The target is an OLD protein-like TOPRIM domain-containing protein from Actinomycetes, possibly just one domain of it. The site is a mostly helical surface that mixes nonpolar side chains with several arginines, and the binder is a nanobody.

Target sequence: MDAGPEVVAAAAARIPAGTRTAVLVEGDSDEAAVTIVAARRGRDLRAEGVAVVPMGGITNLGHFLRLLDPGLTRTGLYDVGEEHVVAGALARTGLGAGLTRDGLARLGFFACVEDLEGELIRRLGVPAVERIIDAEGEGRSLRTLRRQPAQRDWPDVRILRRFIGTRARRKLRYAALLAGALDPDLLPDPLDALLAHLHPTRHGTTR

Starting nanobody: EVQLVESGGGLVQAGGSLRLSCVASGIIYGLLKVAWYRQPPGNERDWVATIEYHSTSYADSVKGRFTVSRDNAKNTLYLQMNSLEPEDTATYYCWDEIFDIWGQGTLVTVSS

Backbone model:
């Protein structure tokens, strides 16, 4: 039932020596998206002492907060529907009760609305995402899903989120493709806020 | 569409070296989760080496002899193979985990 300590141990073993900040994310698709948008901004998170750490589910957050090296700064992304889980886990570390979304953001935890896929789809726009799906050879599958009676009246963004979410490998592939298609100057708000949180501006790079 | 093409295989004497390349097309953000596998004649495909973001790992049989690397400006994954042994004879494949695609393979034959 509770494999949380083993999950943290496995993830911790993959964190390189010298890391100062852990970006906690739910899963592999989030890890890929964060890594890609950072790269699109010319940032090498590893060189900045930052590791992106997939937790294998948001319910493991409490274990990560307790068991990761206390010297690591923690930050992360979460889906807005799971905000109460995130607030509860942070409160149990002594940060106070009743944390709001703004309070969580001040602690370095940023909400995706409804989830990361929704953020990516809305920023790119439905036609661009559909073109990407067509280019991957999956346009027919999308049209079949769209014609089902249950989905007939859904908004396009919801249909696209359902399509991407039907398989784990599809989630990872499209997270990478959508993140890679973003304008790096127009990132979704939670990703933009996360990257700003990771890059304090006390010292600029030369040139 | 994402495609992977391996090259650099060939015939080499034991103790020699080869450098394999895997060129990816259709990826604009770099190679993030990529690996080398090999299939010896008449056997199953075996894992060789992985790059996972910034971490590398190797099968015990190749540690110290093989080095995996990449050049994301060229979208190319490399495998430097030194101190080759006849047991390294295999078709070598690259794999991109994100897209779940394989290259067509490049044959390495190590003669004694």
């Amino acid at each position: 039932m509770d494999a949380g300590p083993e999950v943290v141990a496995a993830a911790a073993a993959r964190i390189p020596a010298g890391t100062r900040t852990a970006v906690l994310v739910e899963g592999d698709s989030d890890e890929a998206a964060v890594t890609i948008v950072a790269a699109r901004r010319g940032r090498d998170l590893r060189a900045e002492g930052v590791a992106v750490v997939p937790m294998g589910g948001i319910t493991n957050l409490g274990h990560f907060l307790r068991l990761l090296d206390p010297g690591l700064t923690r930050t992360g992304l979460y889906d807005v529907g799971e905000e109460h889980v995130v607030a509860g886990a942070l409160a149990r570390t002594g940060l106070g009760a009743g944390l709001t979304r703004d309070g969580l953001a001040r602690l370095g935890f940023f909400a995706c609305v409804e989830d990361l896929e929704g953020e990516l789809i809305r920023r790119l726009g439905v036609p661009a995402v559909e073109r990407i799906i067509d280019a991957e050879g999956e346009g027919r599958s999308l049209r079949t899903l769209r014609r089902q009676p249950a989905q007939r009246d859904w908004p396009d963004v919801r249909i696209l989120r359902r399509f991407i979410g039907t398989r784990a490998r599809r989630k990872l592939r499209y997270a990478a493709l959508l993140a890679g298609a973003l304008d790096p100057d127009l990132l979704p708000d939670p990703l933009d806020a996360l990257l700003a949180h990771l890059h304090p501006t006390r010292h600029g790079t030369t040139r | 569409e994402v495609q992977l093409v391996e090259s650099g295989g060939g015939l080499v004497q034991a103790g020699g070296s080869l450098r394999l390349s895997c060129v990816a097309s259709g990826i604009i953000y770099g190679l993030l989760k990529v690996a080398w596998y090999r299939q010896p004649p008449g056997n199953e495909r075996d894992w060789v080496a992985t790059i996972e973001y910034h971490s590398t790992s190797y099968a015990d049989s190749v540690k110290g002899r093989f080095t995996v690397s990449r050049d994301n400006a060229k979208n190319t994954l490399y495998l430097q193979m030194n101190s080759l042994e006849p047991e390294d004879t295999a078709t070598y494949y690259c794999w991109d985990e994100i897209f779940d695609i394989w290259g067509q393979g490049t044959l390495v034959t190590v003669s004694s």

Residues are numbered sequentially along each chain, without antibody numbering, and every substitution is in the binder. All structures and outcomes here are computed, with nothing measured in a lab.

## Trial 1

What does Leu32Phe/His54Ser do to the starting design?

Prediction: A loss. In CDR1, Phe32 lies against target Thr35 and Ile36, as leucine did. In CDR2, Ser54 gives up histidine's contact with target Arg46 and touches Pro16 instead. Leaving the arginine may be the cost, but the two substitutions cannot be separated. The start remains the working design.

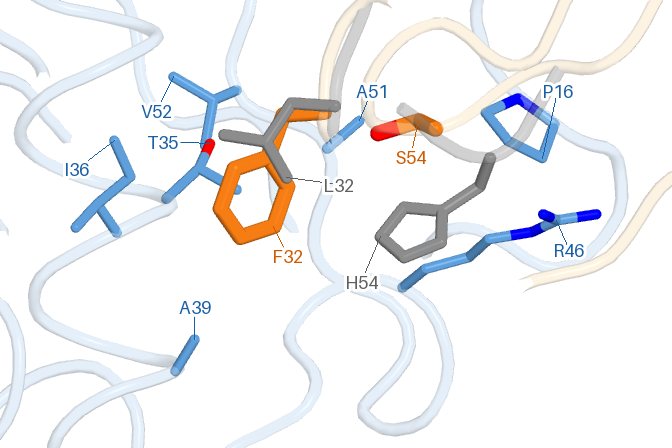
Leu32Phe/His54Ser near target Thr35, Ile36, Pro16 and Arg46, with old side chains gray, new ones orange and target residues blue. These views use one predicted model apiece and draw its polar contacts as dashes; the description keeps to bonds found in a majority of the models.

## Trial 2

How does Glu52Tyr/His54Glu fare?

Prediction: The loss is large, and the binder has no reliable placement. Glu52 had grazed target Arg14, while His54 rested on Arg46. Replacing an acid near an arginine with a bulky ring may be unfavorable, though neither change is tested alone.

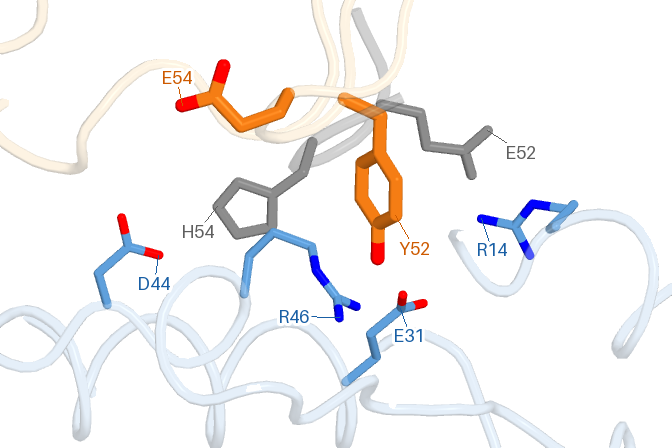
Glu52Tyr/His54Glu overlaid on the earlier pose, near target Arg14 and Arg46.

## Trial 3

What follows from Tyr29Lys/Tyr53Phe/Ser55Asn?

Prediction: A large loss, with the complex left uncertain. Binder Tyr29 had covered target Ile36, Tyr53 lay on Glu31 and Thr35, and Ser55 only brushed Arg14. Lysine brings a positive charge to a nonpolar contact and phenylalanine lacks tyrosine's hydroxyl, so either could plausibly hurt.

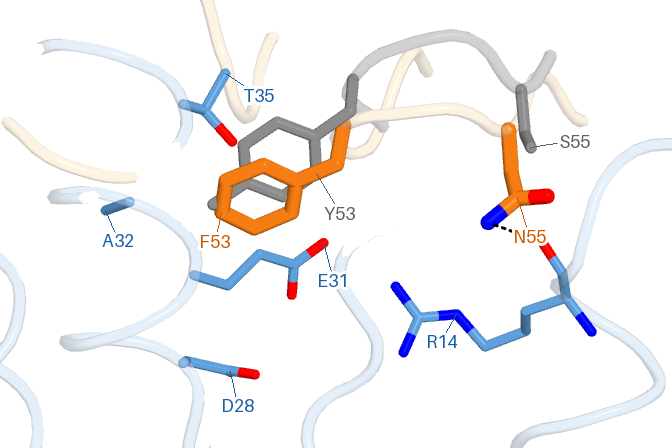
Tyr53Phe and Ser55Asn near target Arg14, Glu31, Ala32 and Thr35.

## Trial 4

How does CDR3 respond to Glu97Leu/Phe99Asn/Asp100Tyr?

Prediction: No dependable pose emerges, and the loss is large. Glu97 had little contact, but Phe99 sat against target Leu177 and Asp100 formed a salt bridge with Arg169. Removing both a hydrophobic contact and a charge pair is a likely explanation.

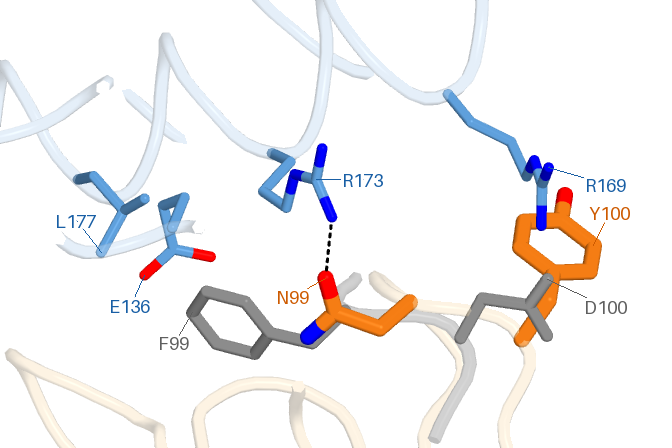
Phe99Asn and Asp100Tyr near target Arg169, Arg173 and Leu177.

## Trial 5

What is the effect of His54Glu/Glu97Tyr/Phe99Leu?

Prediction: A gain, and this variant becomes the working design. Glu54 keeps histidine's contact with target Arg46 and adds a salt bridge. Where Glu97 only skimmed target Arg169 and Leu172, Tyr97 makes a backbone hydrogen bond to the first and packs against the second. Leu99 preserves the nonpolar contact with target Leu177.

The charge pair and the fuller CDR3 contact may both contribute. Since Glu54 is tolerated here, Glu52Tyr becomes the likelier cause of the loss in trial 2.

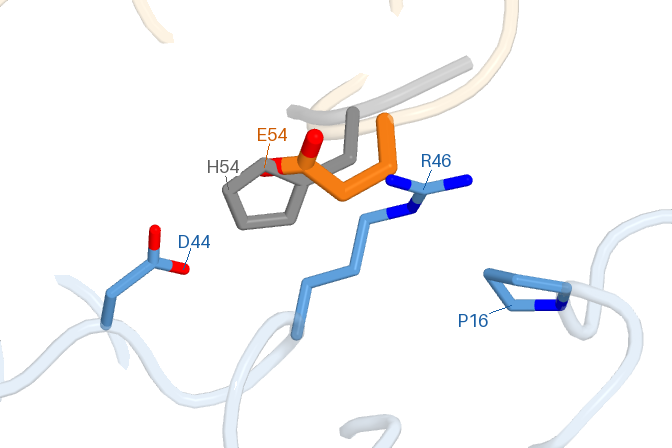
His54Glu beside target Pro16, Asp44 and Arg46.

## Trial 6

Where does Ile28Ser/Gly30Ile/Glu54His lead?

Prediction: To a loss. Binder Ile28 had rested on target Gly180, which the smaller serine hardly reaches. His54 trades the Arg46 salt bridge for a backbone hydrogen bond. Ile30 newly meets target Ile36 and Ala39, and binder Leu32 picks up target Ala32, but Tyr29 loses its contact with Ile36. The new contacts apparently do not repay those given up.

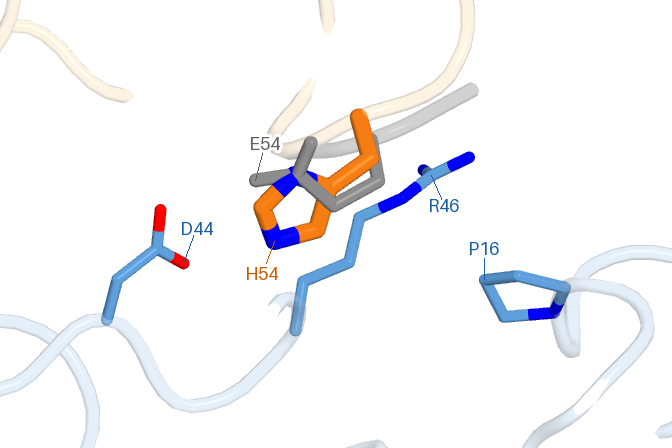
Glu54His beside target Pro16, Asp44 and Arg46.

## Trial 7

What happens with Leu32Glu/Tyr53Ser?

Prediction: This pair brings a large loss and no trustworthy pose. Binder Leu32 had covered target Thr35 and Ile36. Tyr53 lay along Glu31 and Thr35 and hydrogen-bonded to the backbone of target Ala32. A charge probably suits the leucine's nonpolar spot poorly, and serine is likely too short to do tyrosine's job.

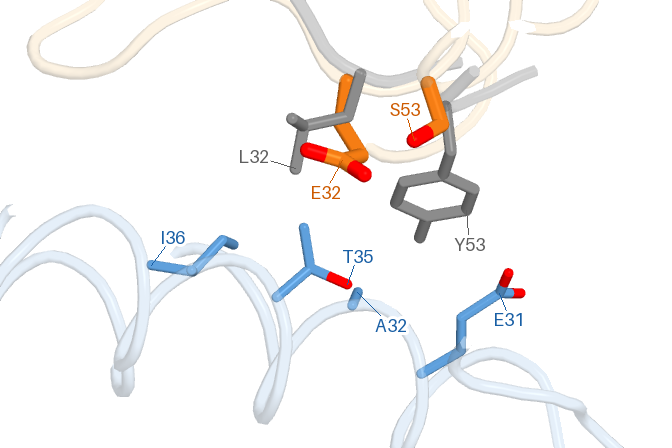
Leu32Glu/Tyr53Ser overlaid on the earlier pose, near target Glu31, Ala32, Thr35 and Ile36.

## Trial 8

How does Ile28Leu/Ser55Ala/Leu99Thr compare with the working design?

Prediction: It is a large loss, with the binder's position unresolved. Ile28 had touched target Gly180, Ser55 scarcely met Arg14, and Leu99 packed against Leu177. The first two changes are chemically mild, so suspicion falls on the shorter, more polar threonine, echoing Asn99 in trial 4.

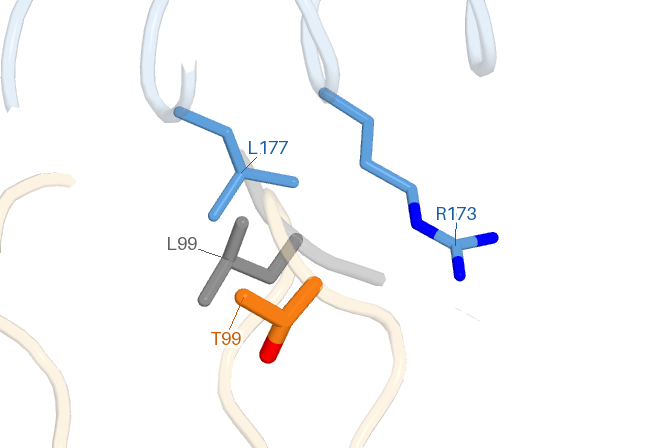
Leu99Thr near target Arg173 and Leu177.

## Trial 9

What comes of Ile28Gln/Tyr53His/Asp100Leu?

Prediction: A large loss, without a credible complex. The changes put a polar side chain by target Gly180, shorten the residue that bonded to the backbone of target Ala32, and remove the acid resting on Arg169. Any of them could be responsible.

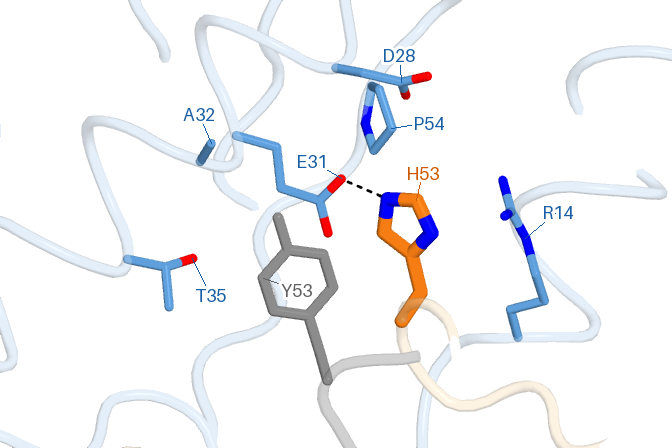
Tyr53His near target Glu31, Ala32 and Thr35.

## Trial 10

What does Tyr53Gln/Glu54Asp/Tyr97Phe do?

Prediction: The design takes a large loss and has no firm pose. Aspartate keeps the charge that paired with target Arg46, and phenylalanine keeps the ring that lay on Leu172. Glutamine removes the ring lying on target Glu31 and Thr35. Tyr53 has now been replaced in four variants with large losses, which suggests it matters, although it never changes alone.

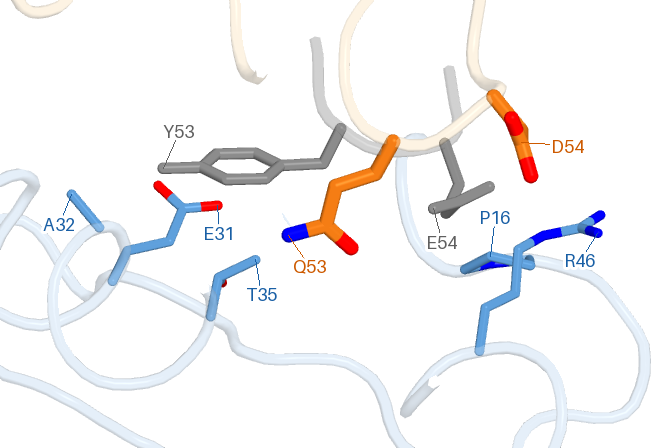
Tyr53Gln and Glu54Asp overlaid on the earlier pose, near target Glu31, Thr35 and Arg46.

## Trial 11

How does Lys33Tyr/Glu54Thr turn out?

Prediction: A large loss, and the placement is uncertain. Binder Lys33 had lightly touched target Asp28, and Glu54 was paired with Arg46. Both replacements remove a charge that faced an opposite one, and the tyrosine may also crowd the interface.

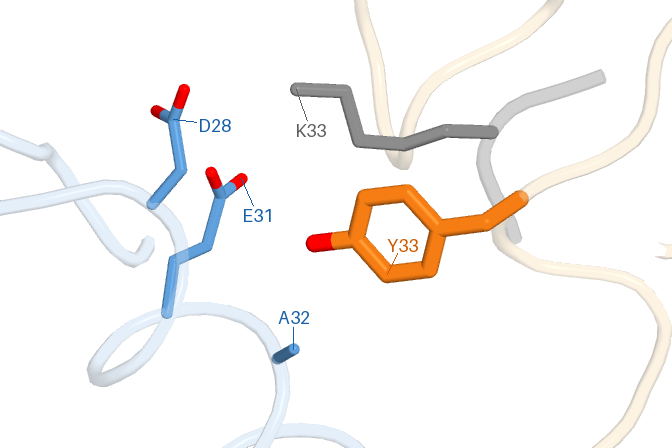
Lys33Tyr near target Asp28, Glu31 and Ala32.

## Trial 12

What results from Ile28Leu/Glu54Asp?

Prediction: The pair yields a gain and is carried forward. Binder residue 28 moves from target Gly180 to Arg40, and Tyr29 now packs against that arginine too. Asp54 retains the Arg46 salt bridge with a shorter side chain. A snugger CDR1 or a better-placed acid could account for the gain.

These substitutions appeared separately in trials 8 and 10, so those losses more likely came from the accompanying changes.

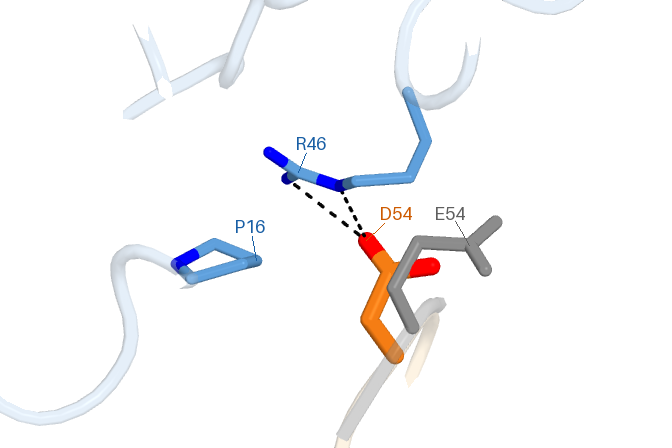
Glu54Asp beside target Pro16 and Arg46.

## Trial 13

What difference does Glu52Asp make?

Prediction: A gain, due to this substitution alone, and Asp52 joins the working design. Glu52 already forms a salt bridge with target Arg14 by this stage, and aspartate keeps it, so the contacts do not explain the improvement. The shorter acid may hold the pairing with less flexibility.

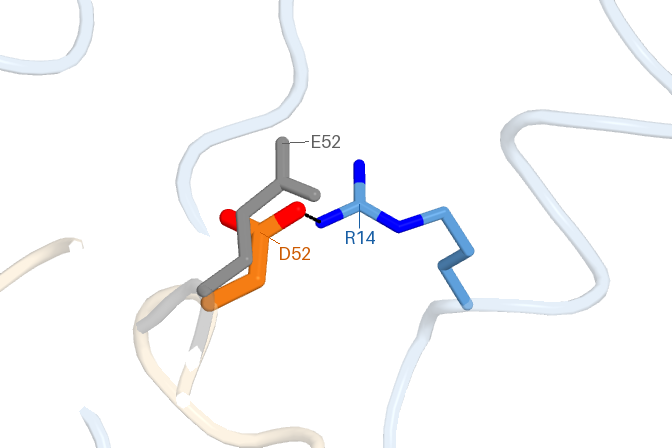
Glu52Asp beside target Arg14.

## Trial 14

How does the design respond to Leu28Met/Tyr29Leu/Leu99Gly?

Prediction: With a large loss and no convincing pose. Binder Leu28 had leaned on target Arg40, while Tyr29 spanned Ile36, Arg40 and Gly180. Leucine probably cannot cover that breadth, and glycine at 99 leaves no side chain to meet target Leu177.

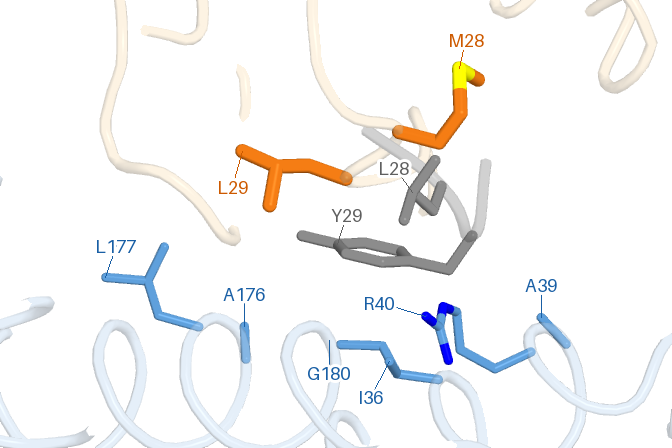
Leu28Met and Tyr29Leu overlaid on the earlier pose, near target Ile36, Arg40 and Gly180.

## Trial 15

What does Leu99Ser do on its own?

Prediction: One substitution is enough for a large loss. Serine loses the contact with target Leu177 and only grazes Arg173. The effects spread: binder Leu28 leaves target Arg40, Tyr29 leaves Gly180, and Asp52 comes close to the like-charged target Glu31.

A sizeable hydrophobic residue at 99 seems to seat the whole binder. That fits the tolerance of phenylalanine and leucine, and the losses in variants carrying asparagine, threonine or glycine.

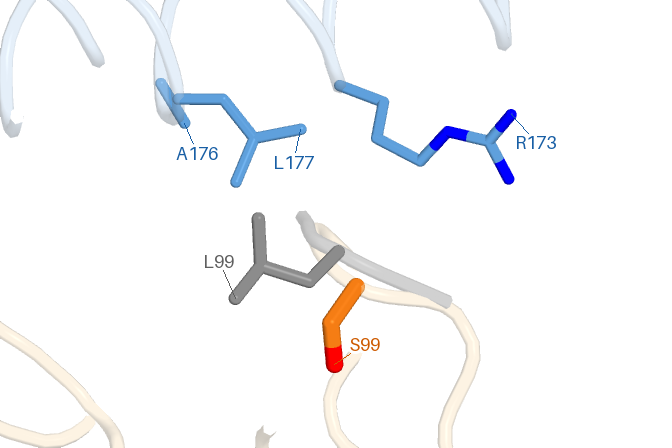
Leu99Ser near target Arg173, Ala176 and Leu177.

## Trial 16

What is the outcome of Asp52Glu/Tyr97Trp/Ile98Val?

Prediction: A large loss. Glu52 makes no steady contact, so the salt bridge with target Arg14 is gone. Trp97 lacks the backbone hydrogen bond to Arg169 and hardly reaches Leu172, while Val98 still packs on Leu172 as isoleucine did. Undoing trial 13 probably contributes, and tryptophan may be too bulky to sit as tyrosine does.

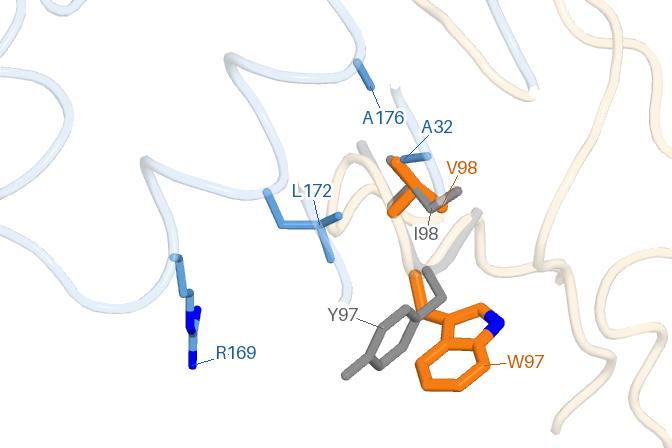
Tyr97Trp and Ile98Val near target Arg169, Leu172 and Ala176.

## What the target wants

The best design is the one from trial 13, carrying Ile28Leu/Glu52Asp/His54Asp/Glu97Tyr/Phe99Leu relative to the start. It shows a large predicted gain over the start, and its interface is modelled with confidence.

Final nanobody: EVQLVESGGGLVQAGGSLRLSCVASGILYGLLKVAWYRQPPGNERDWVATIDYDSTSYADSVKGRFTVSRDNAKNTLYLQMNSLEPEDTATYYCWDYILDIWGQGTLVTVSS

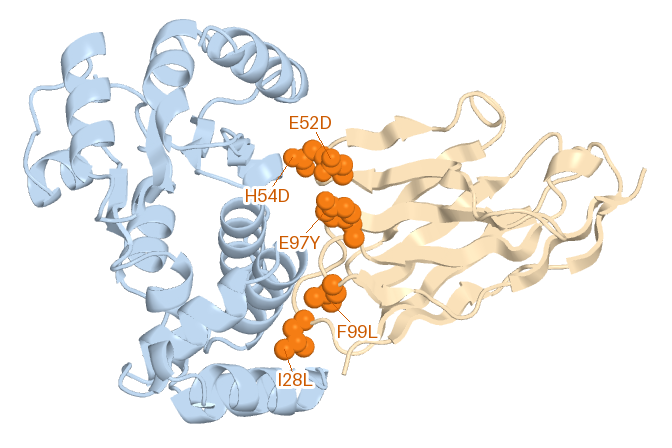
The final complex, with the target pale blue, the binder pale orange and side chains that differ from the start as orange spheres.

The predictions favor nonpolar packing from CDR1 and CDR3, with acids in CDR2 facing the target's arginines. In CDR1, binder Leu28, Tyr29 and Leu32 together cover target Thr35, Ile36, Arg40 and Gly180. In CDR2, the favored arrangement is Asp52 against target Arg14 and Asp54 against Arg46, with Tyr53 between them lying on the target helix and bonding to its backbone. In CDR3, Tyr97 and Ile98 cover target Leu172, Leu99 meets Leu177, and Tyr97 and Asp100 contact Arg169.

The firmest lessons come from single substitutions: prefer aspartate to glutamate at binder position 52, and avoid a small polar residue at 99. Less certainly, because the changes come in groups, the predictions disfavor replacing Tyr29 or Tyr53, placing a charge at binder position 32, removing the acids at 52, 54 or 100, and enlarging 97 to tryptophan.